A site that mixes charged and nonpolar side chains poses a chemical problem: a binder must cover the nonpolar groups while compensating any charges it strips of water. The largely helical site studied here belongs to a type II toxin-antitoxin system RelE/ParE family toxin from Enterobacterales, and the binder was a nanobody. All structures and outcomes were computed predictions, and none was confirmed by experiment.

Target sequence: MAVYTTKLFDKKLKSEIFSDTYLCEIAHEVMNGRFEGDLGGGVIKKRIALNAGKSAGARTIIFFKLGSNLFFADGWKKNQVRKGVKEIQDDELAVYKDIAGDLLQLTVQQIAQLVKVKELREVKCNDCKD

Starting nanobody: QVQLVESGGGLVQPGGSLRLSCAASGFTFSSYAMTWVRQAPGKGPEWIAVITKSGHTARTDSTKGRFTISRDNAKNTLYLQMTSLKPEDTALYYCAKLLLPFFEEDYRGPGTQVTVSS

The predicted pose of the binder on its target:
């Protein structure tokens, strides 16, 4: 069971430099059922801390089911969400669920190809593998 | 070889409508999510809408209610139906094939110009 970020996640939160150690801690929390929202279909909303500046935090969309790999798929800073507006619209959620269904069923070889073309990056969780 | 060719752009008056088409070849069209993006002069690219291989769609707030993405897998064609056009909609519109369902462009077309002016 491995942990990945998508190119979109890295691009959306690029100004927030996250260590692989921190991302592994978040993935471990999610694998143990610790997250802010189970949106269904393997789509999970999770709070993450900002690396610099504000204490407002950020959100990430994670794709995960028990027995699958875990993907940091998208993200945004909390202060970029207007008050009274949903962070995730219903049509956006339907798209996430469709994508999660595809990603969570990829073979090892398909994932390796996506890493090769840099659409995915493997998160190094060495201290989690004791 | 992947090819995407947009058409249907042009000059239109404010309040008007256009239907953009994106003809796809060189890949199994029905197996990929597709998107429309626009770029106005002097601005960065702005994502408009996405449609998954299953037909689920999402779109940006700025065009909500005015622009509709659709696909015809039998014709290998992606569409953008545009209504109630405004001068701020003036831009180069292009379609893109997504390598992953995360809206990152794998390949994009050259685009079709839409100009909304009196």
């Amino acid at each position: 069971m491995a942990v990945y970020t998508t190119k979109l996640f890295d691009k959306k939160l690029k100004s927030e430099i996250f260590s692989d150690t921190y991302l592994c801690e978040i993935a471990h929390e999610v694998m143990n059922g610790r997250f802010e929202g189970d949106l269904g279909g393997g789509v999970i909303k999770k709070r993450i801390a900002l690396n610099a500046g504000k204490s407002a935090g950020a959100r990430t969309i994670i794709f995960f089911k028990l027995g699958s790999n875990l993907f940091f798929a998208d993200g945004w800073k909390k202060n970029q969400v207007r008050k009274g507006v949903k962070e995730i619209q219903d049509d956006e959620l339907a798209v996430y669920k469709d994508i999660a269904g595809d990603l969570l069923q990829l073979t090892v070889q398909q994932i390796a190809q996506l890493v090769k073309v840099k659409e995915l990056r493997e998160v190094k969780c060495n201290d989690c593998k004791d | 070889q992947v090819q995407l060719v947009e058409s249907g752009g042009g000059l239109v008056q404010p309040g008007g409508s256009l239907r953009l088409s994106c003809a796809a070849s060189g890949f199994t069209f029905s197996s990929y999510a597709m998107t429309w993006v626009r770029q106005a002069p002097g601005k960065g690219p702005e994502w408009i809408a996405v449609i998954t291989k299953s037909g689920h769609t999402a779109r940006t707030d700025s065009t909500k209610g005015r622009f509709t993405i659709s696909r015809d897998n039998a014709k290998n064609t992606l569409y953008l139906q545009m209504t109630s056009l405004k001068p701020e909609d003036t831009a180069l519109y292009y379609c893109a094939k997504l390598l992953l369902p995360f809206f990152e462009e794998d390949y994009r077309g050259p685009g079709t110009q839409v100009t909304v002016s009196s």

Residues were numbered sequentially along each chain, not by an antibody scheme. Each design was made from, and compared with, the best so far, called the baseline. The first baseline, the starting nanobody, had no reliably predicted binding mode.

## Design 1: S54H+E104M

Against the target, S54H+E104M made for an essentially unchanged binder in the prediction. A defined pose did emerge: His54 in CDR2 hydrogen-bonded to target Asp98, while Met104 in CDR3 lay against target Val117 and Glu119. These contacts brought no clear advantage, and neither change was kept.

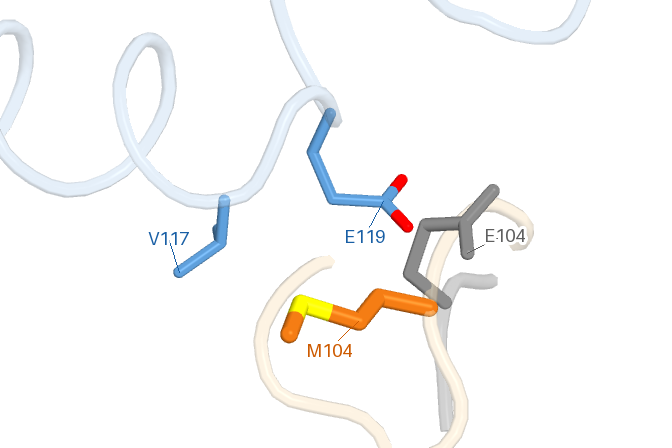
E104M beside target Val117 and Glu119, with the old binder laid onto the new pose (old side chain gray, new orange, target residues blue). Dashes in these pictures mark polar contacts in a single prediction; the text goes by what most predictions agree on, which may be fewer bonds.

## Design 2: T52R+T57V

Per the model, T52R+T57V probably lowered affinity for the target. Neither this CDR2 variant nor the baseline could be placed reliably, so no contacts explained the decline.

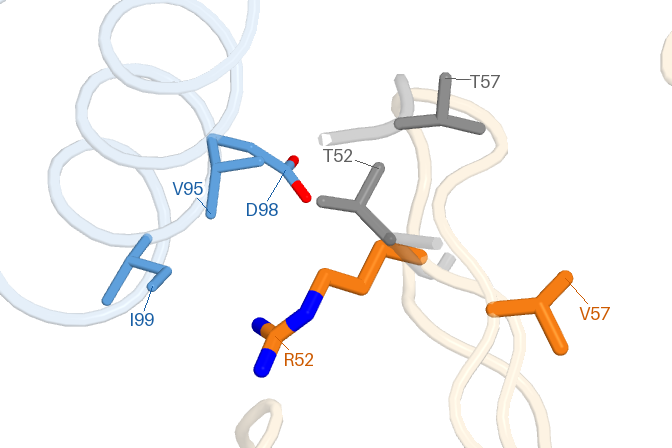
T52R+T57V with target Val95, Asp98 and Ile99.

## Design 3: S54R

The S54R change boosted predicted affinity and became the baseline. The nanobody now adopted a defined pose, with Arg54 forming salt bridges to target Asp98 and Asp102. These carboxylates sat one helical turn apart, a spacing that a long, cationic arginine could plausibly span where serine could not.

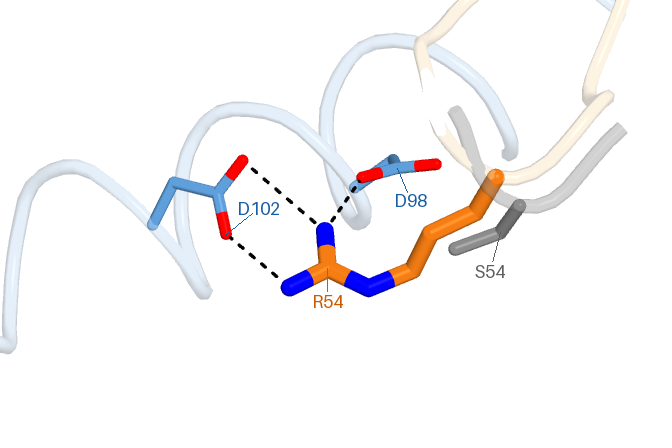
S54R with target Asp98 and Asp102.

## Design 4: H56R+L99W

From what the model said, H56R+L99W likely had no effect on binding. In CDR2, Arg56 rested against target Asp98 but lacked the histidine's hydrogen bond to it and its contact with target Ala94. In CDR3, Trp99 kept the leucine's contact with target Leu114 and exchanged target Glu119 for Leu106. The baseline stood.

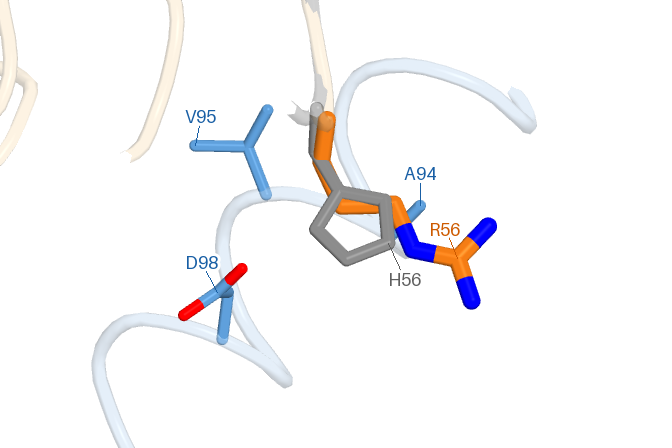
H56R with target Ala94, Val95 and Asp98.

## Design 5: R54S+H56Q

For the R54S+H56Q variant, predicted binding deteriorated, and the pose became uncertain. Both original side chains had made polar contacts with target Asp98. Given design 3, losing the arginine's salt bridges probably contributed, although the glutamine's share remained unknown.

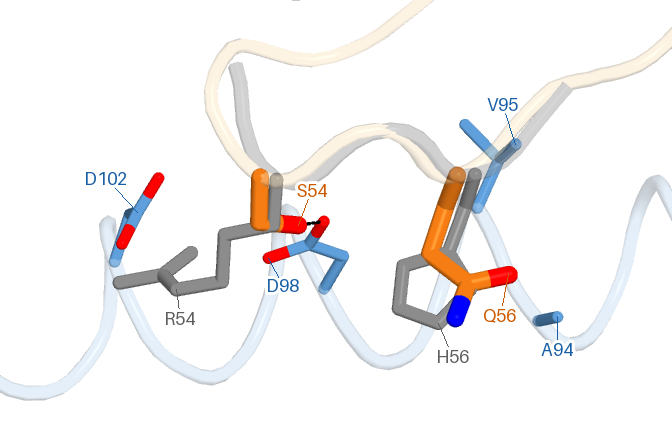
R54S+H56Q with target Ala94, Val95, Asp98 and Asp102.

## Design 6: T52H

T52H made for a far worse predicted binder, with no dependable pose. In the baseline, Thr52 of CDR2 nestled against target Val95 and Asp98 and hydrogen-bonded to the latter. An imidazole ring was probably too bulky to reproduce that close fit against the helix.

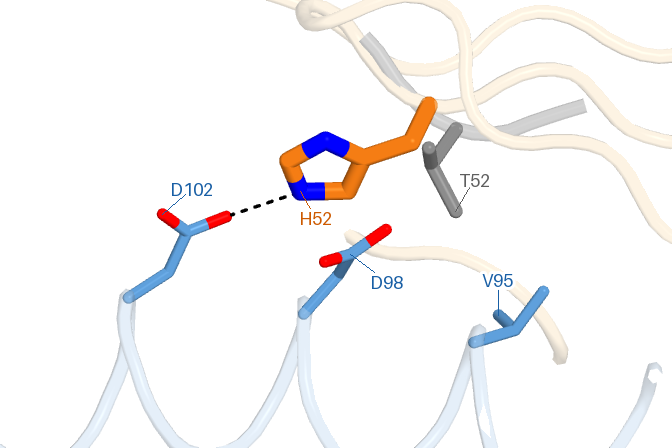
T52H with target Val95, Asp98 and Asp102.

## Design 7: P101K

According to the model, P101K probably lowered affinity. Pro101 in CDR3 had covered target Val95 and Ile99, whereas the variant could not be positioned reliably. Lysine presumably brought an unwelcome charge to this nonpolar patch, and may also have loosened the loop.

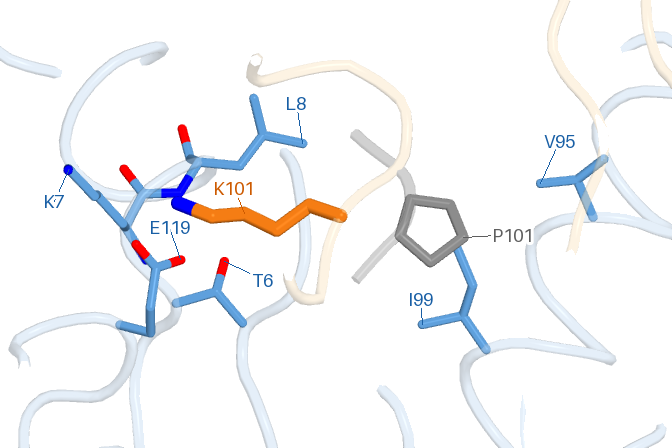
P101K with target Thr6, Lys7, Leu8, Val95, Ile99 and Glu119.

## Design 8: E104W

The E104W change spared predicted affinity but was not retained. Glu104 had formed salt bridges with target Lys7 and Lys11, while tryptophan found no consistent partner. Elsewhere, binder Val50 and Leu100 gained contacts as Phe102 and Phe103 lost some. Either the salt bridges contributed little, or this rearrangement offset their loss.

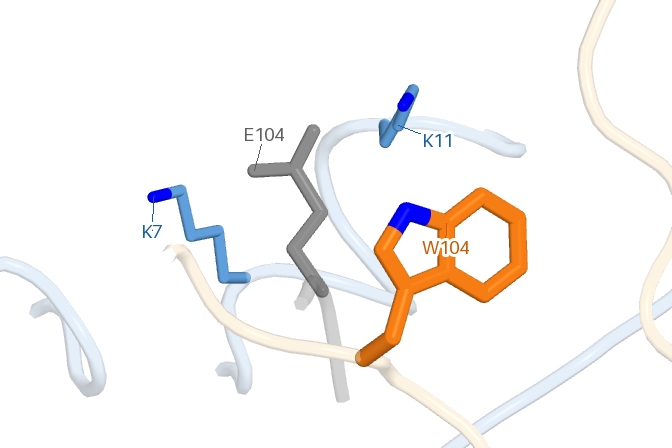
E104W with target Lys7 and Lys11.

## Design 9: T52V+E104D

For T52V+E104D, modelled binding deteriorated, leaving no trustworthy pose. Valine preserved the shape of Thr52 but lacked its hydroxyl for bonding to target Asp98, while aspartate shortened the reach toward the target lysines. Since position 104 had tolerated tryptophan, the missing hydroxyl seemed the likelier cause, though it was not isolated.

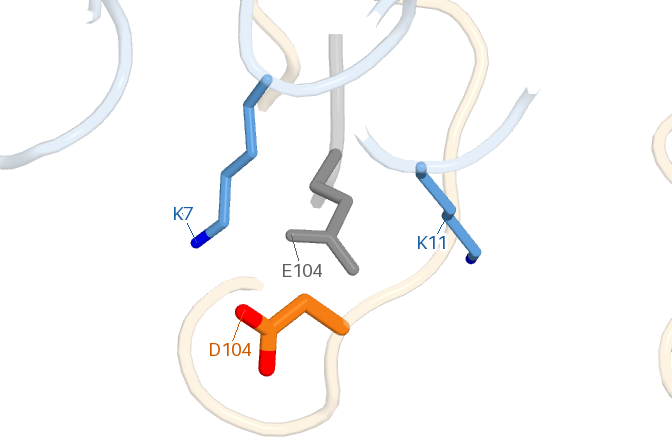
E104D with target Lys7 and Lys11, the variant laid onto the earlier design's pose.

## Design 10: T52I+L99F

Against the target, T52I+L99F made for a far worse binder in the model, and its placement was unresolved. Isoleucine removed the hydroxyl at position 52 and added bulk, plausibly crowding the target helix. Phenylalanine replaced a leucine that had touched target Leu114 and Glu119, and this design alone could not separate the two effects.

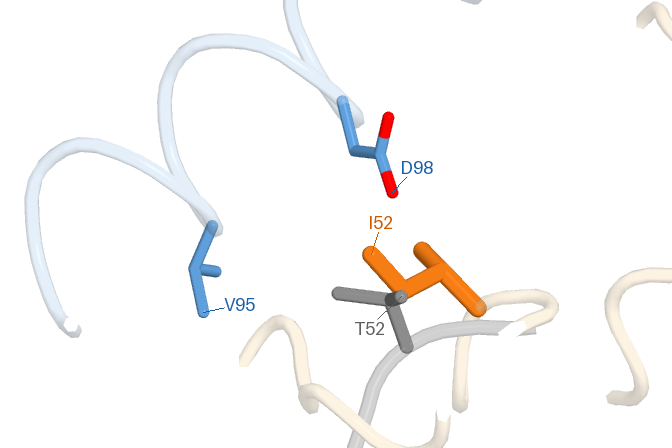
T52I with target Val95 and Asp98.

## Design 11: H56I+E104S

Per the model, H56I+E104S probably boosted affinity, and both changes entered the baseline. Ile56 gave up the hydrogen bond to target Asp98 but lay across Ala94, Val95 and Asp98. Ser104 lost the glutamate's salt bridges and only grazed target Lys7 and Glu119. Binder Val50 also reached target Val95, and binder Arg59 gained a backbone hydrogen bond with target Asp91. Neither change could be credited alone.

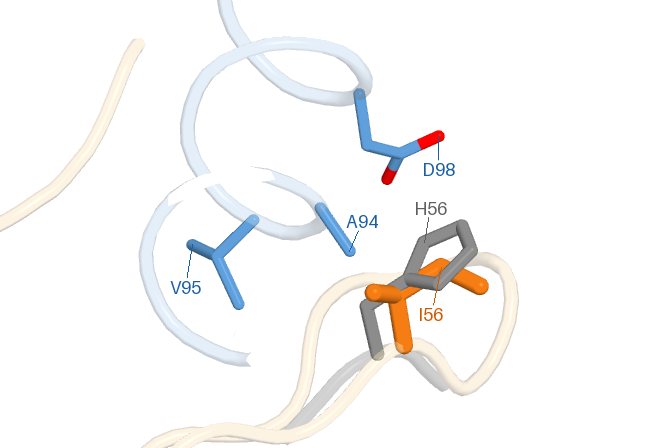
H56I with target Ala94, Val95 and Asp98.

## Design 12: T52S+P101A

The T52S+P101A changes compromised predicted affinity. Ser52 kept the hydrogen bond to target Asp98 but lost the threonine's packing against Val95 and Ile99, while Ala101, like proline, still touched target Ile99. The cost may have come from the missing threonine methyl, a more flexible CDR3, or both.

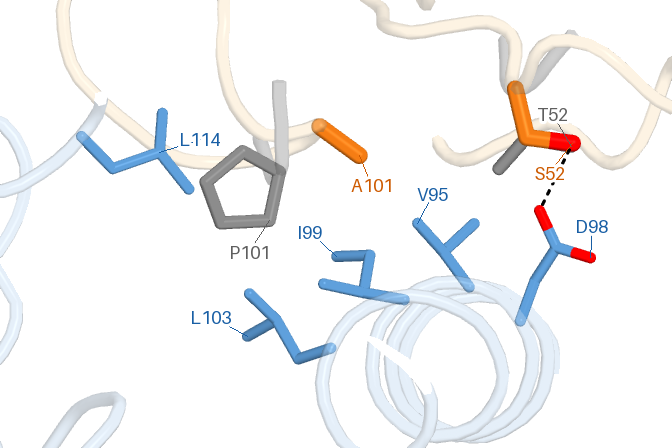
T52S+P101A with target Val95, Asp98, Ile99, Leu103 and Leu114.

## Design 13: T57S+R59N

The model indicated that T57S+R59N likely enhanced binding, and both were carried forward. Their own contacts did not explain this: in CDR2, position 57 still only brushed target Asp91 and Val95, and position 59 kept its backbone hydrogen bond with Asp91. A new salt bridge from the binder's framework Lys64 to target Asp91 suggested an indirect effect.

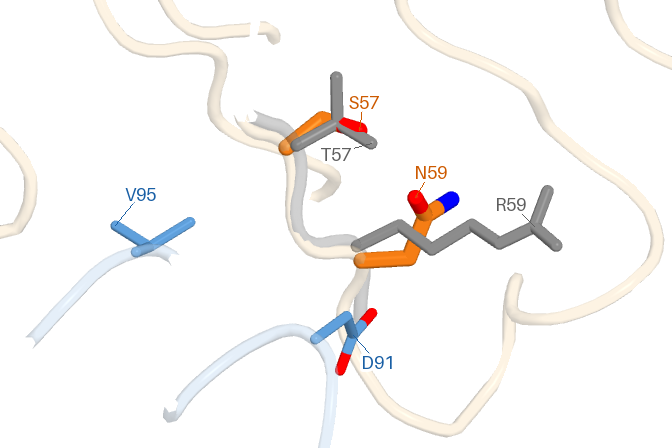
T57S+R59N with target Asp91 and Val95.

## Design 14: L99F

For the L99F variant, predicted binding persisted essentially unchanged. Leu99 had contacted target Glu119 in this baseline, and the larger ring also reached target Leu114 and Val117. Wider nonpolar coverage was apparently insufficient by itself, and the baseline kept leucine.

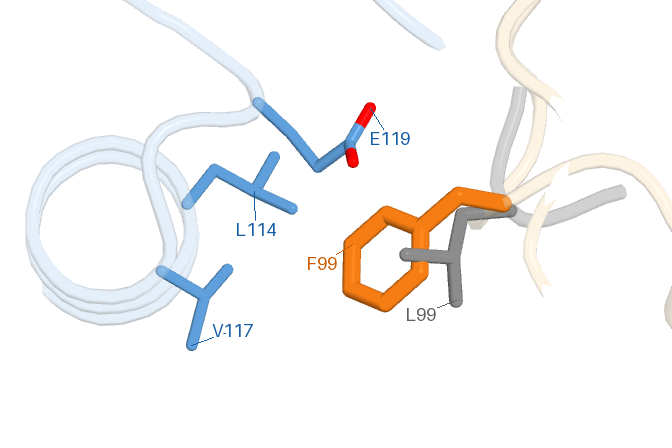
L99F with target Leu114, Val117 and Glu119.

## Design 15: T52A+R54S

T52A+R54S made for a much poorer predicted binder, without a credible pose. The pair removed both the Thr52 hydrogen bond to target Asp98 and the Arg54 salt bridges to target Asp98 and Asp102, probably depriving CDR2 of its main hold on the helix.

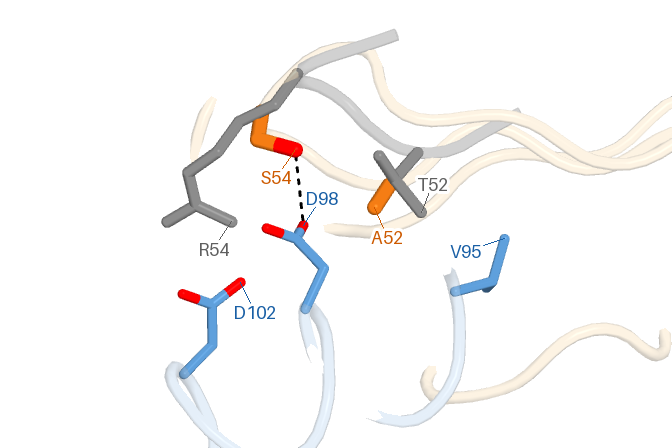
T52A+R54S with target Val95, Asp98 and Asp102.

## Design 16: I56H+L99F

Per the model, I56H+L99F probably boosted affinity by a large margin, and both changes were kept. His56 gave up the isoleucine's contact with target Val95 but restored the hydrogen bond to Asp98. Phe99 rested on target Leu114, whereas leucine had met Glu119. The binder's contacts with target Asp91 fell away as Lys64 switched to target Glu92, while binder Leu100 and Pro101 reached target Asp102 and Val95, respectively.

Because L99F alone had been neutral, the gain appeared to require His56, perhaps in cooperation with Phe99. Histidine's advantage may have depended on context, since design 11 had improved while losing it.

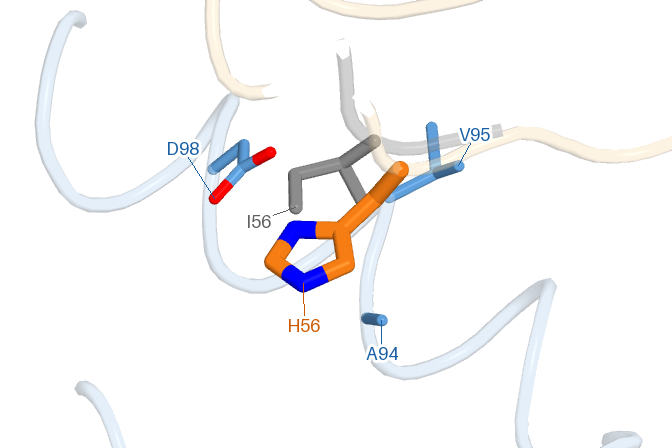
I56H with target Ala94, Val95 and Asp98.

## The resulting interface

Design 16 was the best overall. It carried S54R+T57S+R59N+L99F+E104S, had a confidently modelled interface, and was predicted to bind far better than the starting nanobody.

Final sequence: QVQLVESGGGLVQPGGSLRLSCAASGFTFSSYAMTWVRQAPGKGPEWIAVITKRGHSANTDSTKGRFTISRDNAKNTLYLQMTSLKPEDTALYYCAKLFLPFFSEDYRGPGTQVTVSS

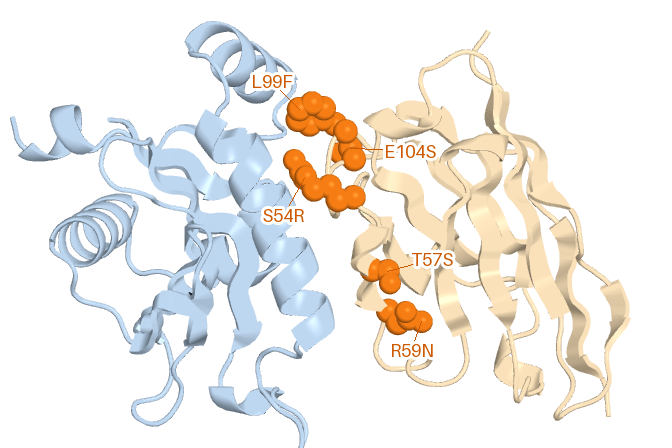
The whole final complex, with the target pale blue, the binder pale orange and side chains that differ from the start as orange spheres.

The predictions favored a binder that surrounded target Asp98 and Asp102 with hydrogen-bond donors and positive charge from CDR2. Thr52 supplied a hydroxyl and compact packing, Arg54 bridged both carboxylates, Lys53 paired with Asp102, and His56 bonded to Asp98. CDR3 provided the nonpolar complement: Pro101 on target Val95 and Ile99, Phe102 on target Leu8 and Ile99, Leu100 and Phe103 on target Leu103, and Phe99 on target Leu114.

Binder position 99 accepted several hydrophobic side chains, and position 104 needed no negative charge, its serine ultimately hydrogen-bonding to target Lys7 and Glu119. By contrast, every design that replaced Thr52, Arg54 or Pro101 fared worse, although often with a second change present. The predictions therefore favored keeping those three, and avoiding bulk or loss of the hydroxyl at 52, a short neutral residue at 54, and a charged one at 101.